Mutating a minibinder against a bacterial cytoplasmic protein

The starting design was a 93-residue minibinder, modelled against a bacterial cytoplasmic protein whose sequence here may represent a single domain. Every structure and binding outcome below was predicted by computation, and none was measured.

Target sequence: MSEAEGKEKLQMSMDPNNLYREDIFTDFKVGRIRQLTPVRVDGGPDKNRKLVFIGETQVRISTNDIIPVQCDIDARNLMEAIEKFPEAVHLQMDRMVKEAQELKRQSESRIIVPGK

Starting binder sequence: QNIRVYFEEESVDENGNPVYIFDVDLDGNGVIDFPVRVTVIPSKYSLLLYVTIDLPPEEQQYIFLLPADQGYSEEELIEELQEIIRDLVRELQ

Folding the sequences together gives this model.
Amino acid sequence: MSEAEGKEKLQMSMDPNNLYREDIFTDFKVGRIRQLTPVRVDGGPDKNRKLVFIGETQVRISTNDIIPVQCDIDARNLMEAIEKFPEAVHLQMDRMVKEAQELKRQSESRIIVPGK
Amino acid sequence: QNIRVYFEEESVDENGNPVYIFDVDLDGNGVIDFPVRVTVIPSKYSLLLYVTIDLPPEEQQYIFLLPADQGYSEEELIEELQEIIRDLVRELQ
């Protein structure tokens, strides 16, 4: 038994150079926007990184099945993020359907023929 | 089993999206209990459905994502919407 041979590193370490202050904005109807403001470890602004906006909503795929939808919104400020929110979430929803249909098609078309 | 959903009207909202109006009869007795409005936002692979039920004291809205990469005829879509409304109303009771 070697004390060094089974090493496996868990990636639970928070990166102090990639910190954001998060603000959450919601209208209590369509969803919410998460505004991520880059900050230094001391909490002051990090002028070298850009704001990040994430749009979030929920959608039903059946009466009882609700799934989360999350996507980046390419915006420079909150008003622009609000204006772009409908298109951004709609595009993400459509992408999710496309990916689900592609996976289903691949699963249905697999045929294994035994050799010999 | 007794829930009946009747298609009543097709219109268009201010953004050009199709709107379908349905009347719901909860117990099949011929008396309409409430209307349901469905606004359809189409995309390449899906339809986003805003289902609005007008039941006082407040309107309730449900958002459904319907895969539609093959497209629907209008008749097929109306039939699908009727089924979605029937299932939703059944669960709300």

The binder sat across a target strand and helix. On its fifth strand, Ile63 and Leu65 formed backbone-to-backbone hydrogen bonds with target Arg60. Both side chains lay against target Val59, and Leu65 also reached Met93 and Val97 on the helix. Between them, binder Phe64 rested on target Arg60, Ser62 and Thr63.

Along the target helix, Asp94 took hydrogen bonds from the backbones of binder Tyr45 and Ser46 and from the Ser46 side chain, with binder Ser43 close alongside. Binder Tyr45 also covered target Val97 and Lys98. Binder Ile41, Leu48, Asp69 and Glu91 met target His90, Met93, Gln101 and Thr63, respectively. Each candidate carried one binder mutation and was compared with the parent, meaning the best design up to that point.

1. If p.Glu91Leu were tested, it should come out ahead of the parent, according to the prediction. Position 91, on the binder's helix, lay against Thr63 in a target loop both before and after the mutation. Since the partner was unchanged, the gain may have come from removing a carboxylate, which is costly to shield from water without a compensating interaction. Leu91 was carried forward.

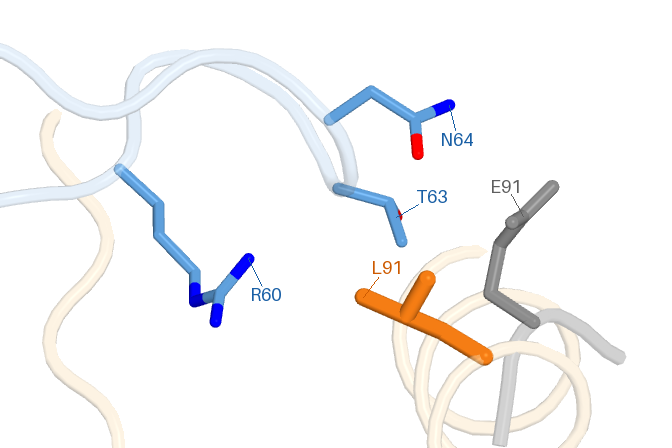
Close-up of p.Glu91Leu with target Arg60, Thr63 and Asn64, showing the old side chain in gray, the new one in orange and target residues in blue. Dashes in these pictures mark polar contacts in a single prediction; the text counts only contacts that most of the models share.

2. The predicted affinity of the p.Leu65Phe candidate, set against the parent, came out far behind. Binder Leu65 had joined the two parts of the site, pairing its backbone with target Arg60 while its side chain fitted among Val59, Met93 and Val97. With phenylalanine, the binder could not be placed reliably. The ring is hydrophobic too, but larger and flat, and it probably did not fit the space that leucine filled. Leu65 stayed.

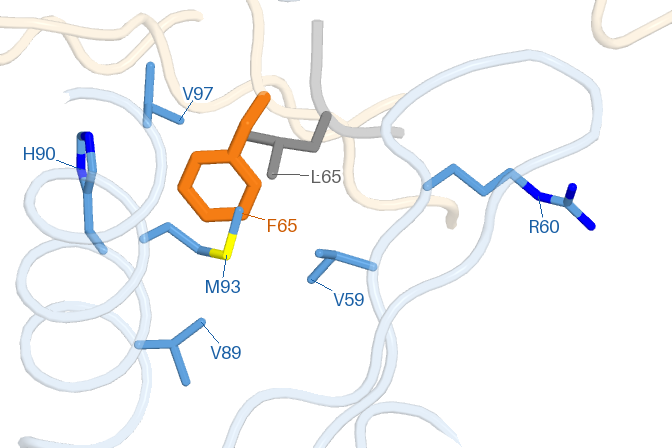
Close-up of p.Leu65Phe with target Val59, Arg60, Val89, His90, Met93 and Val97.

3. For binding to the target, p.Ile41Leu was predicted to be strongly detrimental. Ile41, on the binder's third strand, only grazed target His90 in the parent, and the leucine candidate had no dependable binding arrangement. So light a contact did not explain so large a loss. Isoleucine branches at its beta carbon and favors strands more than leucine does, so it may have been supporting the binder's own sheet. The mutation was discarded.

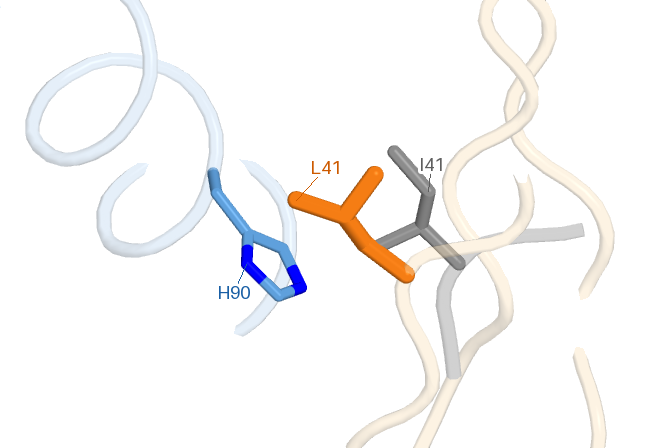
Close-up of p.Ile41Leu with target His90.

4. The p.Pro67Glu candidate was one to drop, as it was expected to bind the target far worse. Pro67, on the binder's fifth strand, had brushed target Val97 and Gln101, whereas with glutamate the position of the binder was uncertain. Proline restricts the backbone, and here it may have held the shape of the chain just beyond Leu65. Glutamate would have relaxed that restraint while bringing a charge near a nonpolar valine.

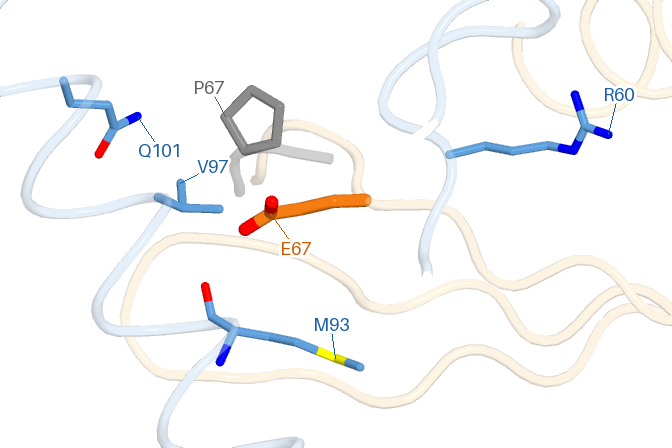
Close-up of p.Pro67Glu, overlaid on the parent's pose, with target Arg60, Met93, Val97 and Gln101.

5. Versus the parent, p.Ser46Thr bound far worse in the model. Ser46, on the binder's fourth strand, had hydrogen-bonded to target Asp94 through both backbone and side chain while sitting against Val97. The threonine candidate gave no trustworthy complex. Threonine keeps the hydroxyl but adds a methyl group, which plausibly crowded the target helix or turned the hydroxyl away from the aspartate. Ser46 was retained.

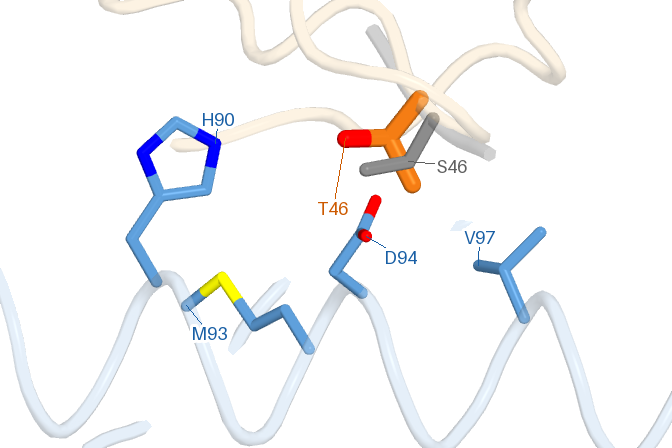
Close-up of p.Ser46Thr with target His90, Met93, Asp94 and Val97.

6. If p.Phe64Tyr were tested, the prediction was that it would outperform the parent. On the binder's fifth strand, tyrosine preserved the contacts that phenylalanine had made with target Arg60, Ser62 and Thr63, and added a hydrogen bond to Thr63. This polar patch seemed well suited to a ring that could cover it while offering a hydroxyl at its tip, and the new bond was the likely source of the gain. Tyr64 joined Leu91 in the parent.

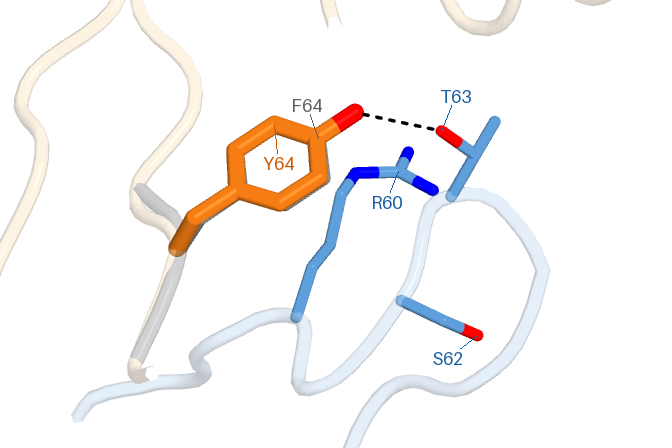
Close-up of p.Phe64Tyr with target Arg60, Ser62 and Thr63.

7. The computed affinity of the p.Asn15Lys candidate came out about even with the parent's. Position 15 lay in a binder loop, where neither asparagine nor lysine made lasting contact with the target. Elsewhere, binder Tyr45 regained the contact with target Val97 seen in the starting design, without evident benefit. Exchanging polar side chains away from the interface apparently mattered little here, and the parent kept Asn15.

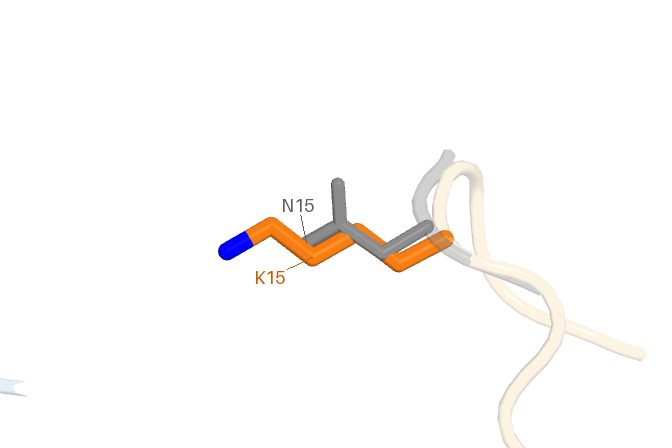
Close-up of p.Asn15Lys, with no target residue near enough to be drawn.

8. For binding to the target, p.Pro42Arg was modelled as beneficial. Neither the proline nor the arginine, on the binder's third strand, touched the target consistently, so the contacts did not account for the improvement. Replacing proline restores a backbone NH and allows more regular strand geometry, which may have helped position the neighboring stretch that met target Asp94. An effect of the added positive charge was also possible. Arg42 was carried forward with Tyr64 and Leu91.

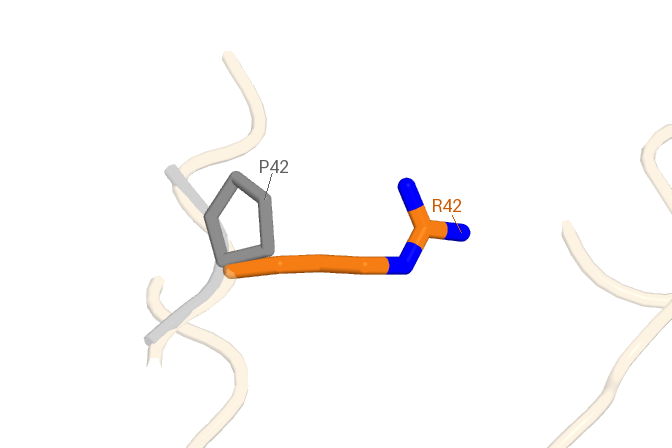
Close-up of p.Pro42Arg, with no target residue near enough to be drawn.

9. The p.Tyr62Leu candidate was set aside, with far weaker predicted binding than the parent. Tyr62, on the binder's fifth strand, had only skimmed target Arg60, and leucine made no persistent target contact. Binder Tyr64 also lost its packing against target Thr63 and its original hydrogen bond there, bonding to that residue's backbone instead. New contacts from binder Ile63 to target Met93 and from binder Leu88 to target Arg60 did not compensate. The Tyr62 ring may therefore have helped keep the strand, and Tyr64 with it, in position.

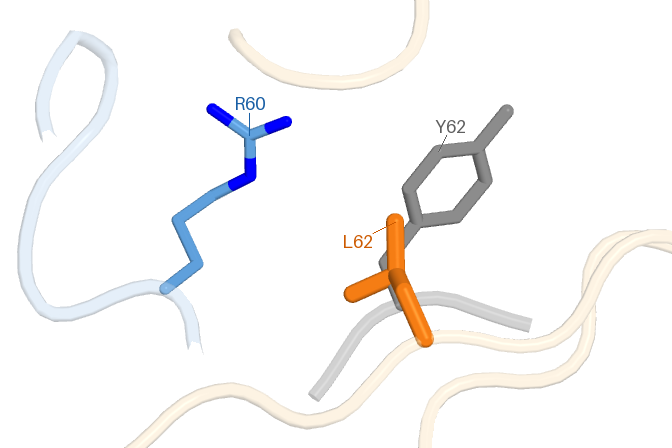
Close-up of p.Tyr62Leu with target Arg60.

10. Versus the updated parent, which now included Tyr64 and Arg42, p.Ile41Leu was again predicted to bind far worse. This time the binder could be placed, and Leu41 pressed against target His90, which isoleucine had scarcely reached. The fuller contact thus did not explain the outcome. The result remained consistent with isoleucine mattering for the shape of the binder's third strand, and Ile41 stayed.

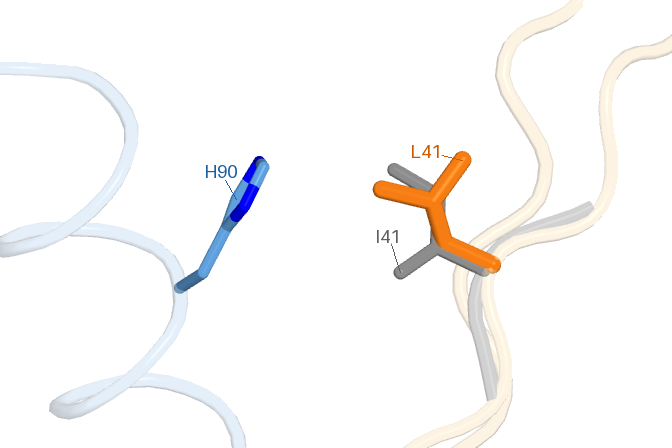
Close-up of p.Ile41Leu in the updated parent, with target His90.

11. If p.Leu65Phe were tested in the updated parent, it would be expected to fall far behind. Binder Leu65 still lay among target Val59, Met93 and Val97, with its backbone bonded to Arg60, and phenylalanine once more left the complex poorly defined. The mutations accepted in the meantime had not rescued it, which strengthened the inference that this hydrophobic site was selective about size and shape. Leucine was kept.

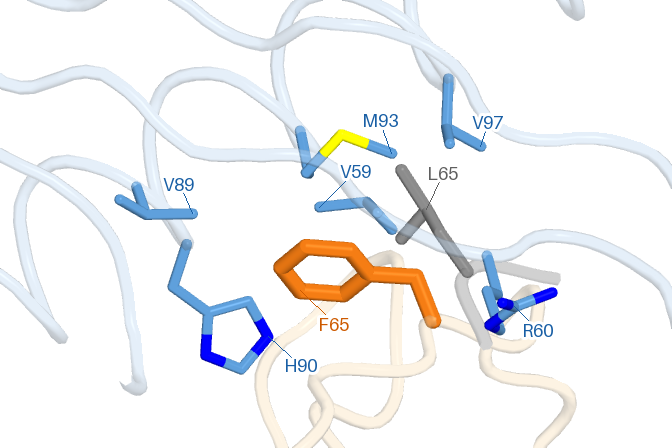
Close-up of p.Leu65Phe in the updated parent, with target Val59, Arg60, Val89, His90, Met93 and Val97.

12. The modelled affinity of the p.Tyr64Thr candidate fell far short of the parent's. Binder Tyr64 had spanned target Arg60, Ser62 and Thr63 and hydrogen-bonded to the last of these, while threonine yielded no reliable placement. Threonine has a hydroxyl and suits strands, but it is much shorter. It presumably could neither cover the patch nor reach the hydrogen-bond partner, so the parent kept Tyr64.

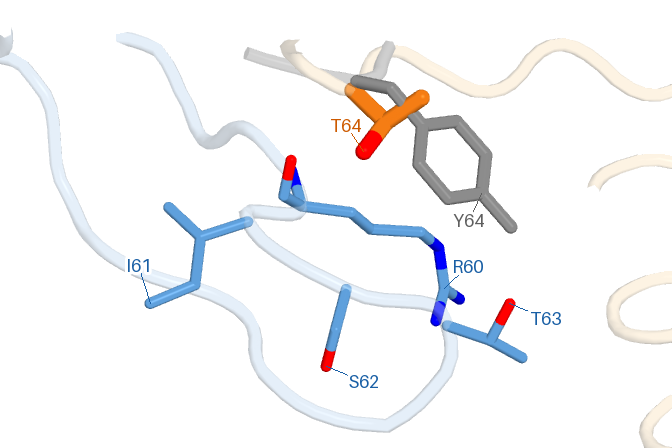
Close-up of p.Tyr64Thr, overlaid on the parent's pose, with target Arg60, Ile61, Ser62 and Thr63.

13. For binding to the target, p.Leu91Ser was predicted to be roughly neutral. Leucine on the binder's helix had rested against target Thr63, whereas serine made only glancing contact with Thr63 and Asn64. That a small polar residue did about as well suggested that hydrophobic packing here contributed little. The gain in candidate 1 more likely reflected the loss of glutamate, although the two comparisons used different parents. Leu91 remained.

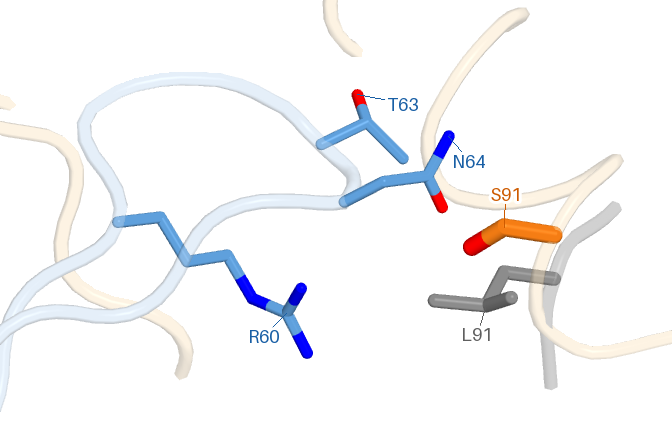
Close-up of p.Leu91Ser with target Arg60, Thr63 and Asn64.

14. The p.Tyr64Glu candidate was another to drop, being computed to bind far worse. In place of the binder tyrosine's contacts with target Arg60, Ser62 and Thr63, no convincing interface emerged. Glutamate could in principle pair with the arginine, but that possibility did not make up for the missing ring. Together with the threonine result, this pointed to a broad aromatic face as the main requirement at position 64.

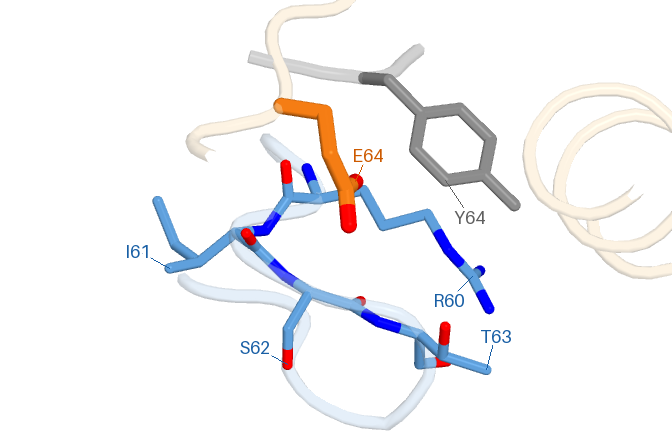
Close-up of p.Tyr64Glu with target Arg60, Ile61, Ser62 and Thr63.

15. Versus the parent, p.Pro67Ile showed much poorer predicted binding. Binder Pro67 had again been in only faint contact with target Val97 and Gln101, and the isoleucine candidate could not be positioned with confidence. Since a hydrophobic replacement fared badly just as a charged one had, charge alone was an unlikely explanation. Proline's compact ring and backbone restraint fitted both results better, and it was retained.

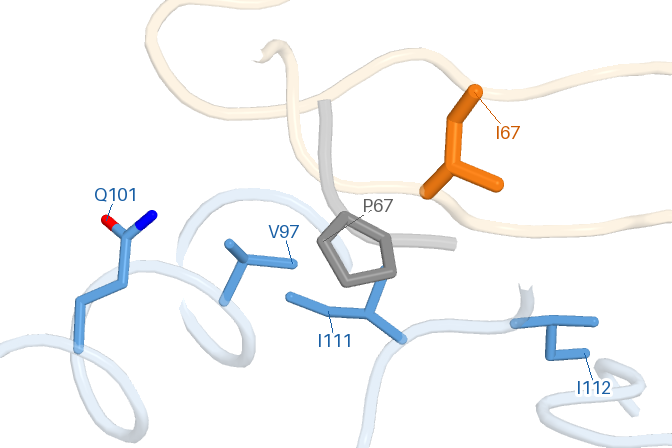
Close-up of p.Pro67Ile with target Val97, Gln101, Ile111 and Ile112.

16. If p.Ile63Trp were tested, it should trail the parent by a wide margin, according to the model. On the binder's fifth strand, tryptophan kept isoleucine's contact with target Val59 and its backbone pairing with Arg60. The losses appeared elsewhere: binder Tyr64 gave up its packing and hydrogen bond with target Thr63, and binder Tyr50 lost a hydrogen bond to target His90. Binder Ile41 settled against His90 without offsetting them. The bulky indole probably shifted the binder enough to disturb both parts of the site, and the mutation was rejected.

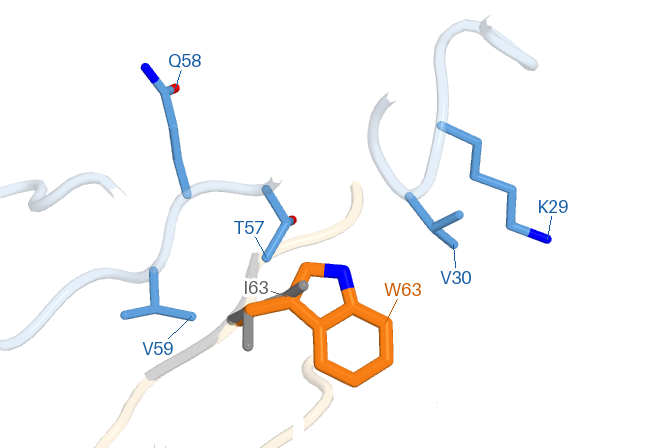
Close-up of p.Ile63Trp with target Lys29, Val30, Thr57, Gln58 and Val59.

The best design overall was candidate 8, which combined p.Glu91Leu, p.Phe64Tyr and p.Pro42Arg. It was predicted to bind far better than the starting design, with a confidently modelled interface.

Final binder sequence: QNIRVYFEEESVDENGNPVYIFDVDLDGNGVIDFPVRVTVIRSKYSLLLYVTIDLPPEEQQYIYLLPADQGYSEEELIEELQEIIRDLVRLLQ

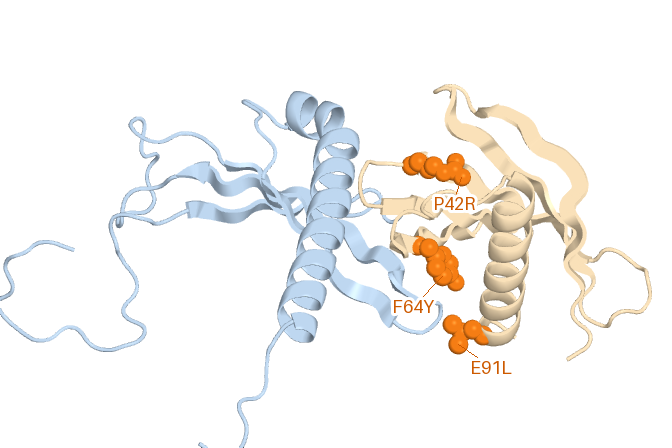
The whole final complex, with the target in pale blue, the binder in pale orange and the side chains that differ from the start as orange spheres.

Against this target, the predictions favored a binder that paired its backbone with target Arg60 and placed medium-sized aliphatic side chains, Ile63 and Leu65, against target Val59, with Leu65 extending to Met93 and Val97. The larger aromatics tried at these positions were strongly disfavored. Between them, binder position 64 called for an aromatic ring over target Arg60, Ser62 and Thr63, preferably tyrosine with its hydrogen bond to Thr63, rather than threonine or glutamate.

On the target helix, the models favored a small serine at binder position 46, bonded to Asp94, where even threonine was poorly tolerated. Binder Ser43, Tyr45, Leu48 and Tyr50 completed the contact with that helix, and Asp87 touched target Thr63, though none of these was varied. At the edge, binder position 91 accepted leucine or serine, with glutamate best avoided. The predictions also favored arginine over proline at binder position 42, and keeping binder Ile41, Tyr62 and Pro67, whose light contacts with the target understated the predicted cost of replacing them.